Substitutions in a minibinder against thioredoxin

The target is thioredoxin: MPSPIQVTDFSFEKEVVNSEKLVLVDFWAPWCGPCRMISPVIDELAQEYVEQVKIVKINTDENPSISAEYGIRSIPTLMLFKDGKRVDTVIGAVPKSTLTNALKKYL

The starting minibinder: SDAGLSPEEKKAKRIERLKISIKRLKRIQKRNRGQIREVKEKIKNGDGSLEKNLKREKKLKEHLKMFKALKKEVEEELKALL

All structures and outcomes here are computed predictions, and none has been measured.

The first variant is S21E, in the binder's first helix, where the serine hydrogen-bonds to target E13. It ranks far worse than the starting design. No reliable pose emerges, probably because a longer, acidic side chain now faces another carboxylate.

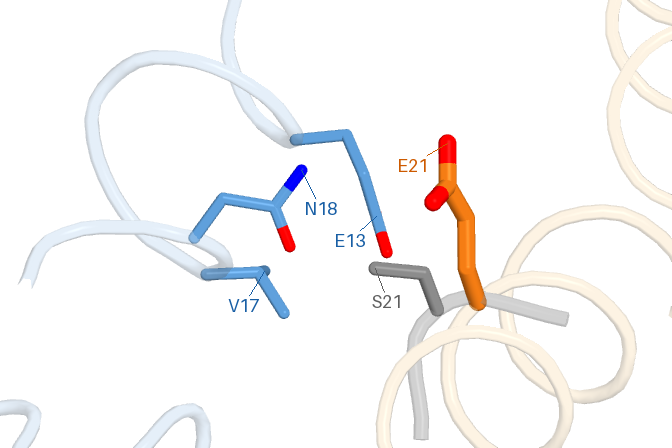
S21E with target E13, V17 and N18, showing the old side chain in gray, the new one in orange and the target in blue. Here and below, any dashes link polar atoms that lie close in one sampled model; the description keeps to bonds found in a majority of the models.

S1W changes the binder's N-terminal residue, which only grazes target E20. This variant ranks worse. W1 hydrogen-bonds to E20 backbone to backbone, which requires no tryptophan, while binder R24 stops packing against target E13. The bulky ring may shift the pose slightly.

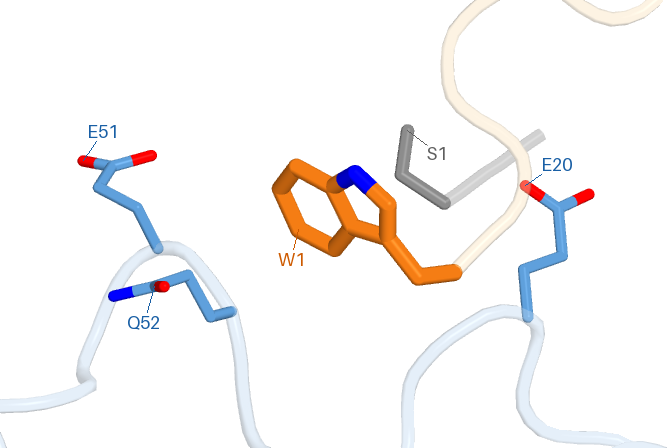
S1W with target E20, E51 and Q52.

In the second helix, M66K replaces a methionine lying against target F10. It ranks better and becomes the baseline. The lysine also rests on F10, presumably through its aliphatic stretch. Its charge may suit this acidic part of the target, though no new salt bridge appears.

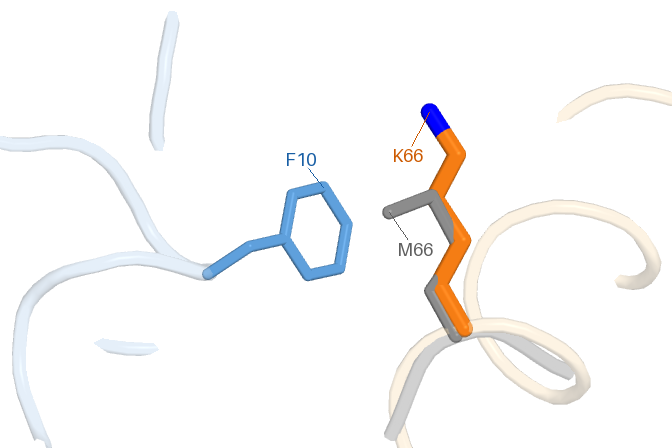
M66K with target F10.

I20Y/S21R/R31L alters the first helix, where I20 sits on target G84 and K85, S21 bonds to E13, and R31 touches A68. The combination ranks far worse. Y20 packs on target V17 and K85 and hydrogen-bonds to the G84 backbone, R21 pairs with E13, and L31 meets E69. Other polar contacts form too, but binder K13 loses its salt bridge to target D83. Larger residues at 20 and 21 may unseat the helix, although no substitution can be singled out.

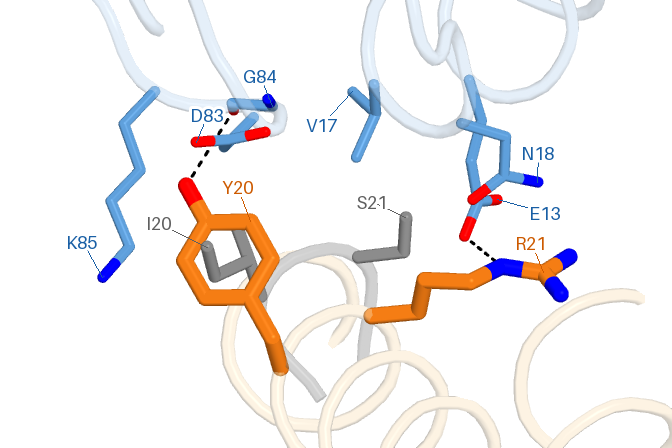
I20Y and S21R with target E13, V17, N18, D83, G84 and K85.

I20F changes only the isoleucine on target G84 and K85. It ranks far worse than the baseline. The ring keeps K85 but leaves G84, and binder R17 and L25 come away from target N18 and E13, respectively. An aromatic seems to fit poorly here.

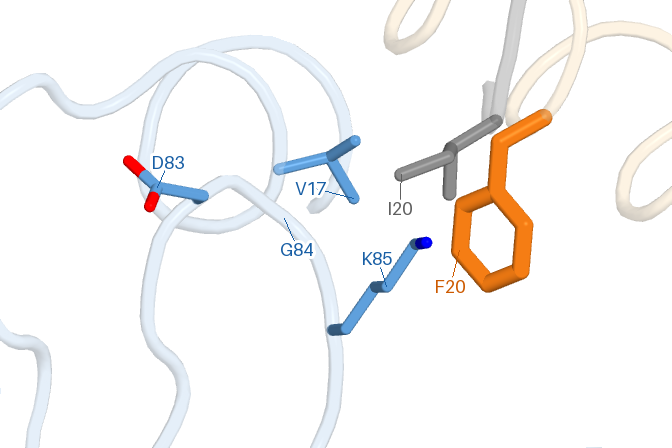
I20F with target V17, D83, G84 and K85.

F67N replaces the second-helix phenylalanine that covers target D9, F10 and S65. The variant ranks far worse. Asparagine hardly reaches F10 and loses the rest, so the ring's broad nonpolar surface is probably what counts.

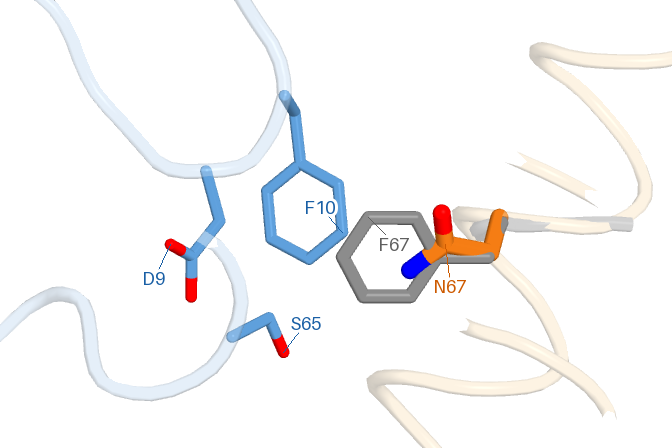
F67N with target D9, F10 and S65.

Next comes D2S/R17Y/I20T. Binder D2 lies near the like-charged target D83, R17 packs on N18, D83 and G84, and I20 on G84 and K85. Together the substitutions rank far worse. The complex has no dependable pose; losing both the arginine's charge and some nonpolar bulk at 20 is a plausible cause, but the effects cannot be separated.

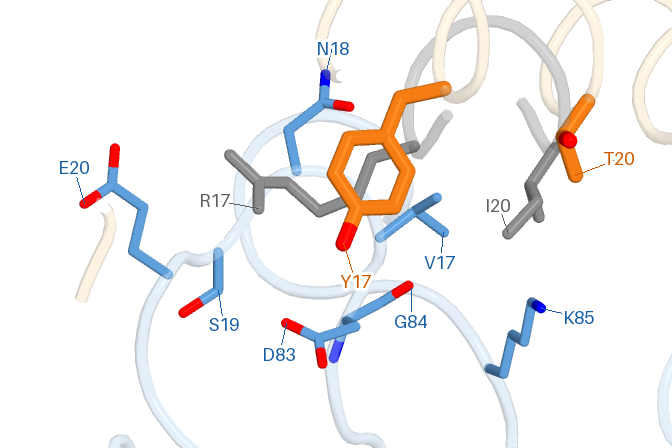
R17Y and I20T with target V17, N18, S19, E20, D83, G84 and K85.

D2E/A12K/E76K lengthens the acid near target D83 and changes a residue in each helix that has no lasting target contact. It ranks better, and all three substitutions enter the baseline. E2 packs on target E20, despite lying near the negative charges of E20 and D83, while neither lysine makes steady contact. A more positive binder may complement this acidic face, but no one substitution can take the credit.

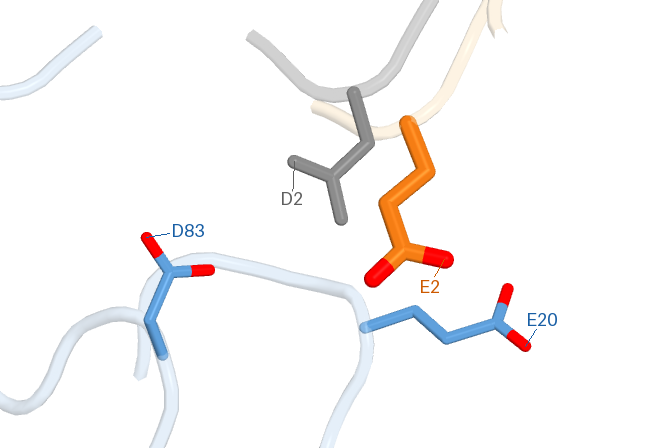
D2E with target E20 and D83.

S21Y returns to the serine, which now hydrogen-bonds to target E13 and N18. Against the new baseline it ranks far worse. Tyrosine packs on E13 without either bond, binder E2 leaves target E20, and the salt bridge from binder K13 to target D83 breaks. The site apparently calls for something small and polar.

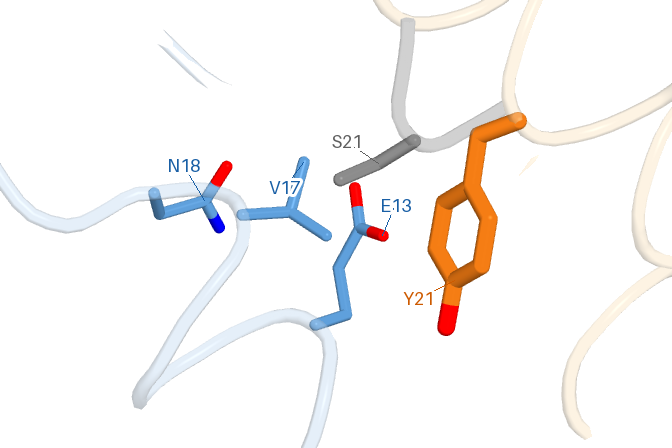
S21Y with target E13, V17 and N18.

E2Y removes the binder glutamate that touches target E20 and sits near D83. The ranking is essentially unchanged, so E2 stays. Y2 packs on E20 and hydrogen-bonds to it. Trading a like charge for a hydrogen bond brings no clear gain, perhaps because this terminal loop is mobile and exposed.

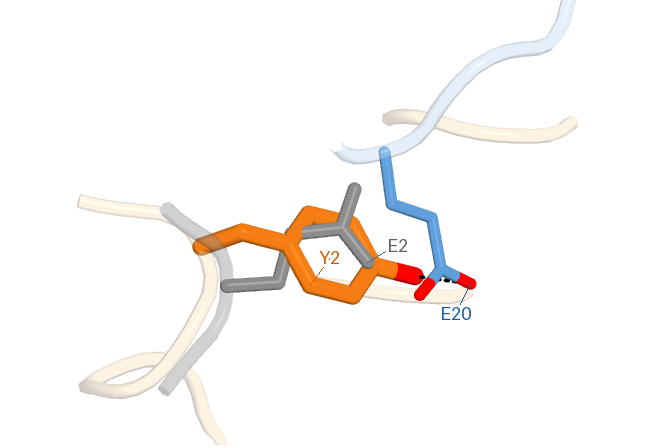
E2Y with target E20.

K66Y puts a ring in place of the lysine on target F10. This one ranks worse. Y66 packs on F10 and hydrogen-bonds to its backbone, but contacts in the first helix shift: binder R17 trades target N18 for V17, and I20 leaves G84. That rearrangement, or the lost positive charge, may outweigh the new bond.

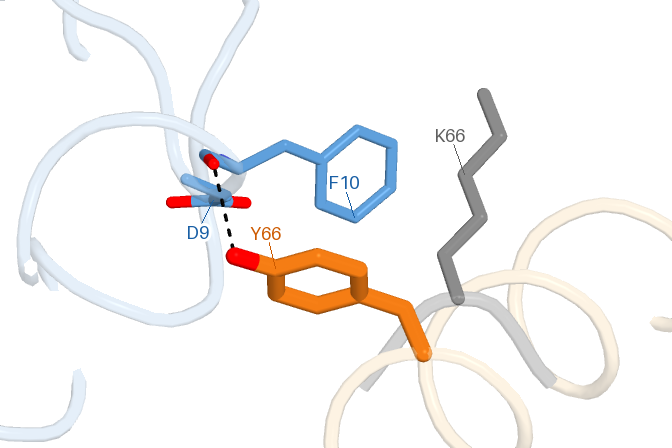
K66Y with target D9 and F10.

R24K shortens a first-helix arginine that forms a salt bridge with target E13, packs on V17, E69 and Y70, and hydrogen-bonds to Y70. It ranks better and is carried into the baseline. K24 retains only the packing on Y70, so the contacts do not explain the gain. Possibly the slimmer side chain keeps a useful charge while letting the helix settle.

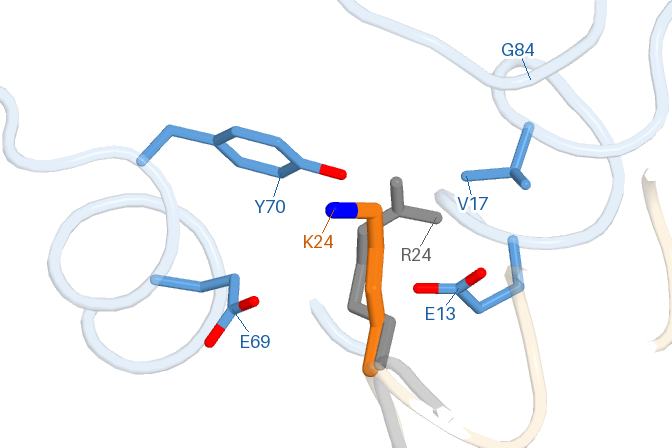
R24K with target E13, V17, E69, Y70 and G84.

R17E reverses the charge of a binder residue lying across target N18, S19, E20 and D83. The result ranks far worse. The prediction finds no convincing pose, consistent with repulsion from E20 and D83.

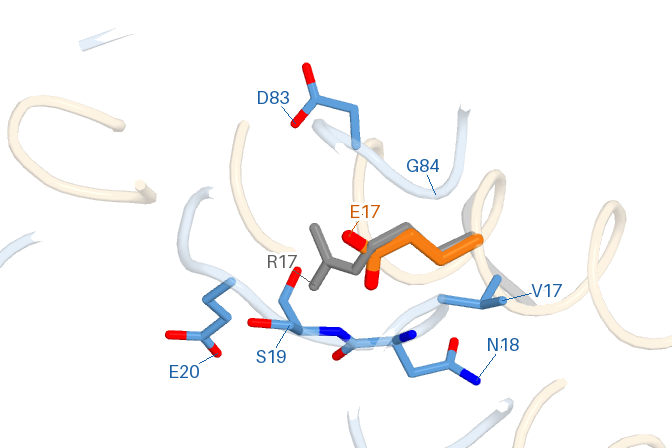
R17E, laid onto the baseline's pose, with target V17, N18, S19, E20, D83 and G84.

R17E/S21P/L25G combines that reversal with changes to the serine bonded to target E13 and N18 and the leucine resting on E13. It too ranks far worse. Again the pose is undetermined. Proline and glycine tend to destabilize helices, but R17E alone is enough to give this result.

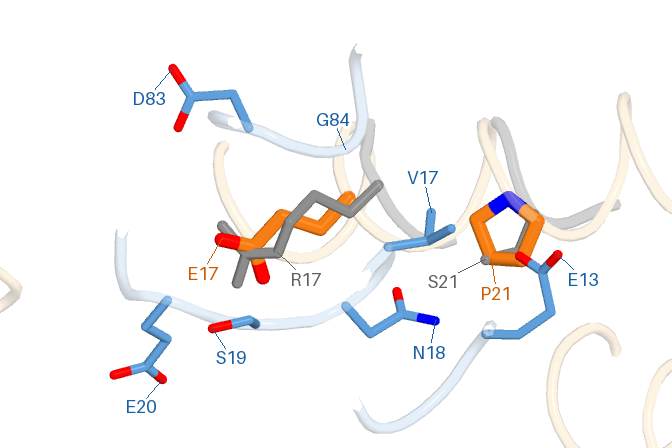
R17E and S21P, laid onto the baseline's pose, with target E13, V17, N18, S19, E20, D83 and G84.

R17L puts a nonpolar residue where the arginine spans target N18, S19, E20 and D83. With leucine, the design ranks far worse. L17 touches only G84, and although binder R14 gains a hydrogen bond to target N18, I20 loses its packing on V17, G84 and K85. Avoiding a negative charge is thus not enough; the arginine's reach and positive charge likely help seat the helix.

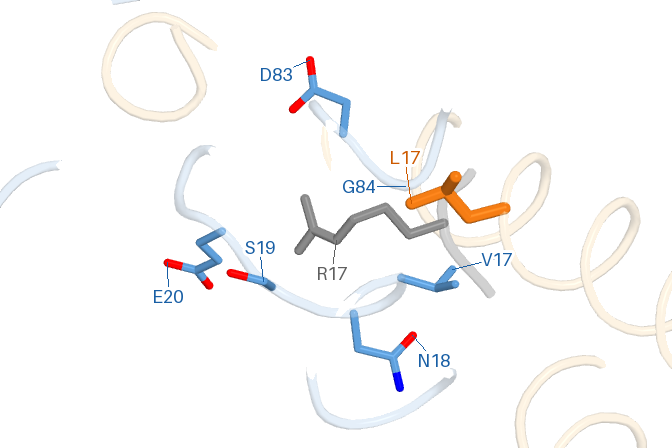
R17L with target V17, N18, S19, E20, D83 and G84.

R14K/K19R/K66M swaps two basic residues in the first helix, neither in steady contact with the target, and restores methionine where lysine meets target F10. The set ranks far worse. K14 and R19 make no persistent contact and M66 still packs on F10, leaving no obvious structural explanation. The direction agrees with the earlier preference for K66, but the other substitutions may contribute.

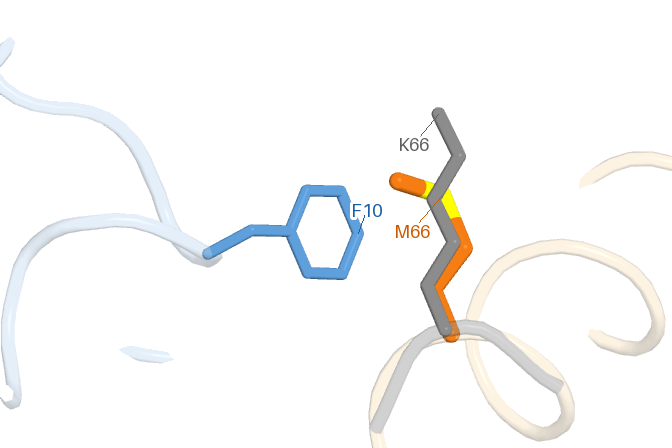
K66M with target F10.

The best design is therefore the baseline carrying D2E/A12K/R24K/M66K/E76K. It ranks far better than the start, and its interface is predicted with confidence.

Its sequence: SEAGLSPEEKKKKRIERLKISIKKLKRIQKRNRGQIREVKEKIKNGDGSLEKNLKREKKLKEHLKKFKALKKEVEKELKALL

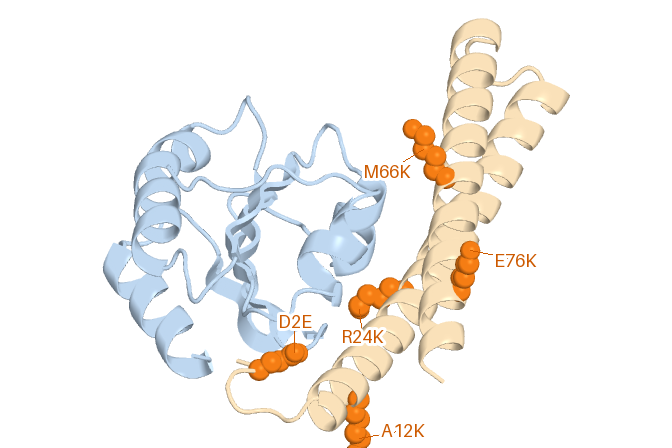
The final complex, with the target in pale blue, the binder in pale orange and side chains that differ from the start as orange spheres.

The predictions favor a binder that meets this acidic face of thioredoxin with basic side chains and a few well-fitted nonpolar ones. On the first helix, that means arginine at 17 beside target E20 and D83, a compact isoleucine at 20 on V17, G84 and K85, a small serine at 21 bonding to E13 and N18, and lysine rather than arginine at 24 against Y70. The modelled salt bridges from binder K13 to target D83, and from R27 and R31 to target E69, are retained, though none is tested alone.

On the second helix, the predictions favor phenylalanine at 67 over target D9, F10 and S65, and lysine at 66 beside F10, which binder H63 and L70 also touch. Position 2 accepts glutamate or tyrosine about equally. The things to avoid are acids at 17 or 21, leucine at 17, aromatics at 20, 21 or 66, a small polar residue at 67, and tryptophan at 1. An added hydrogen bond or salt bridge seems to be worth little when it comes with the loss of contacts that seat the first helix.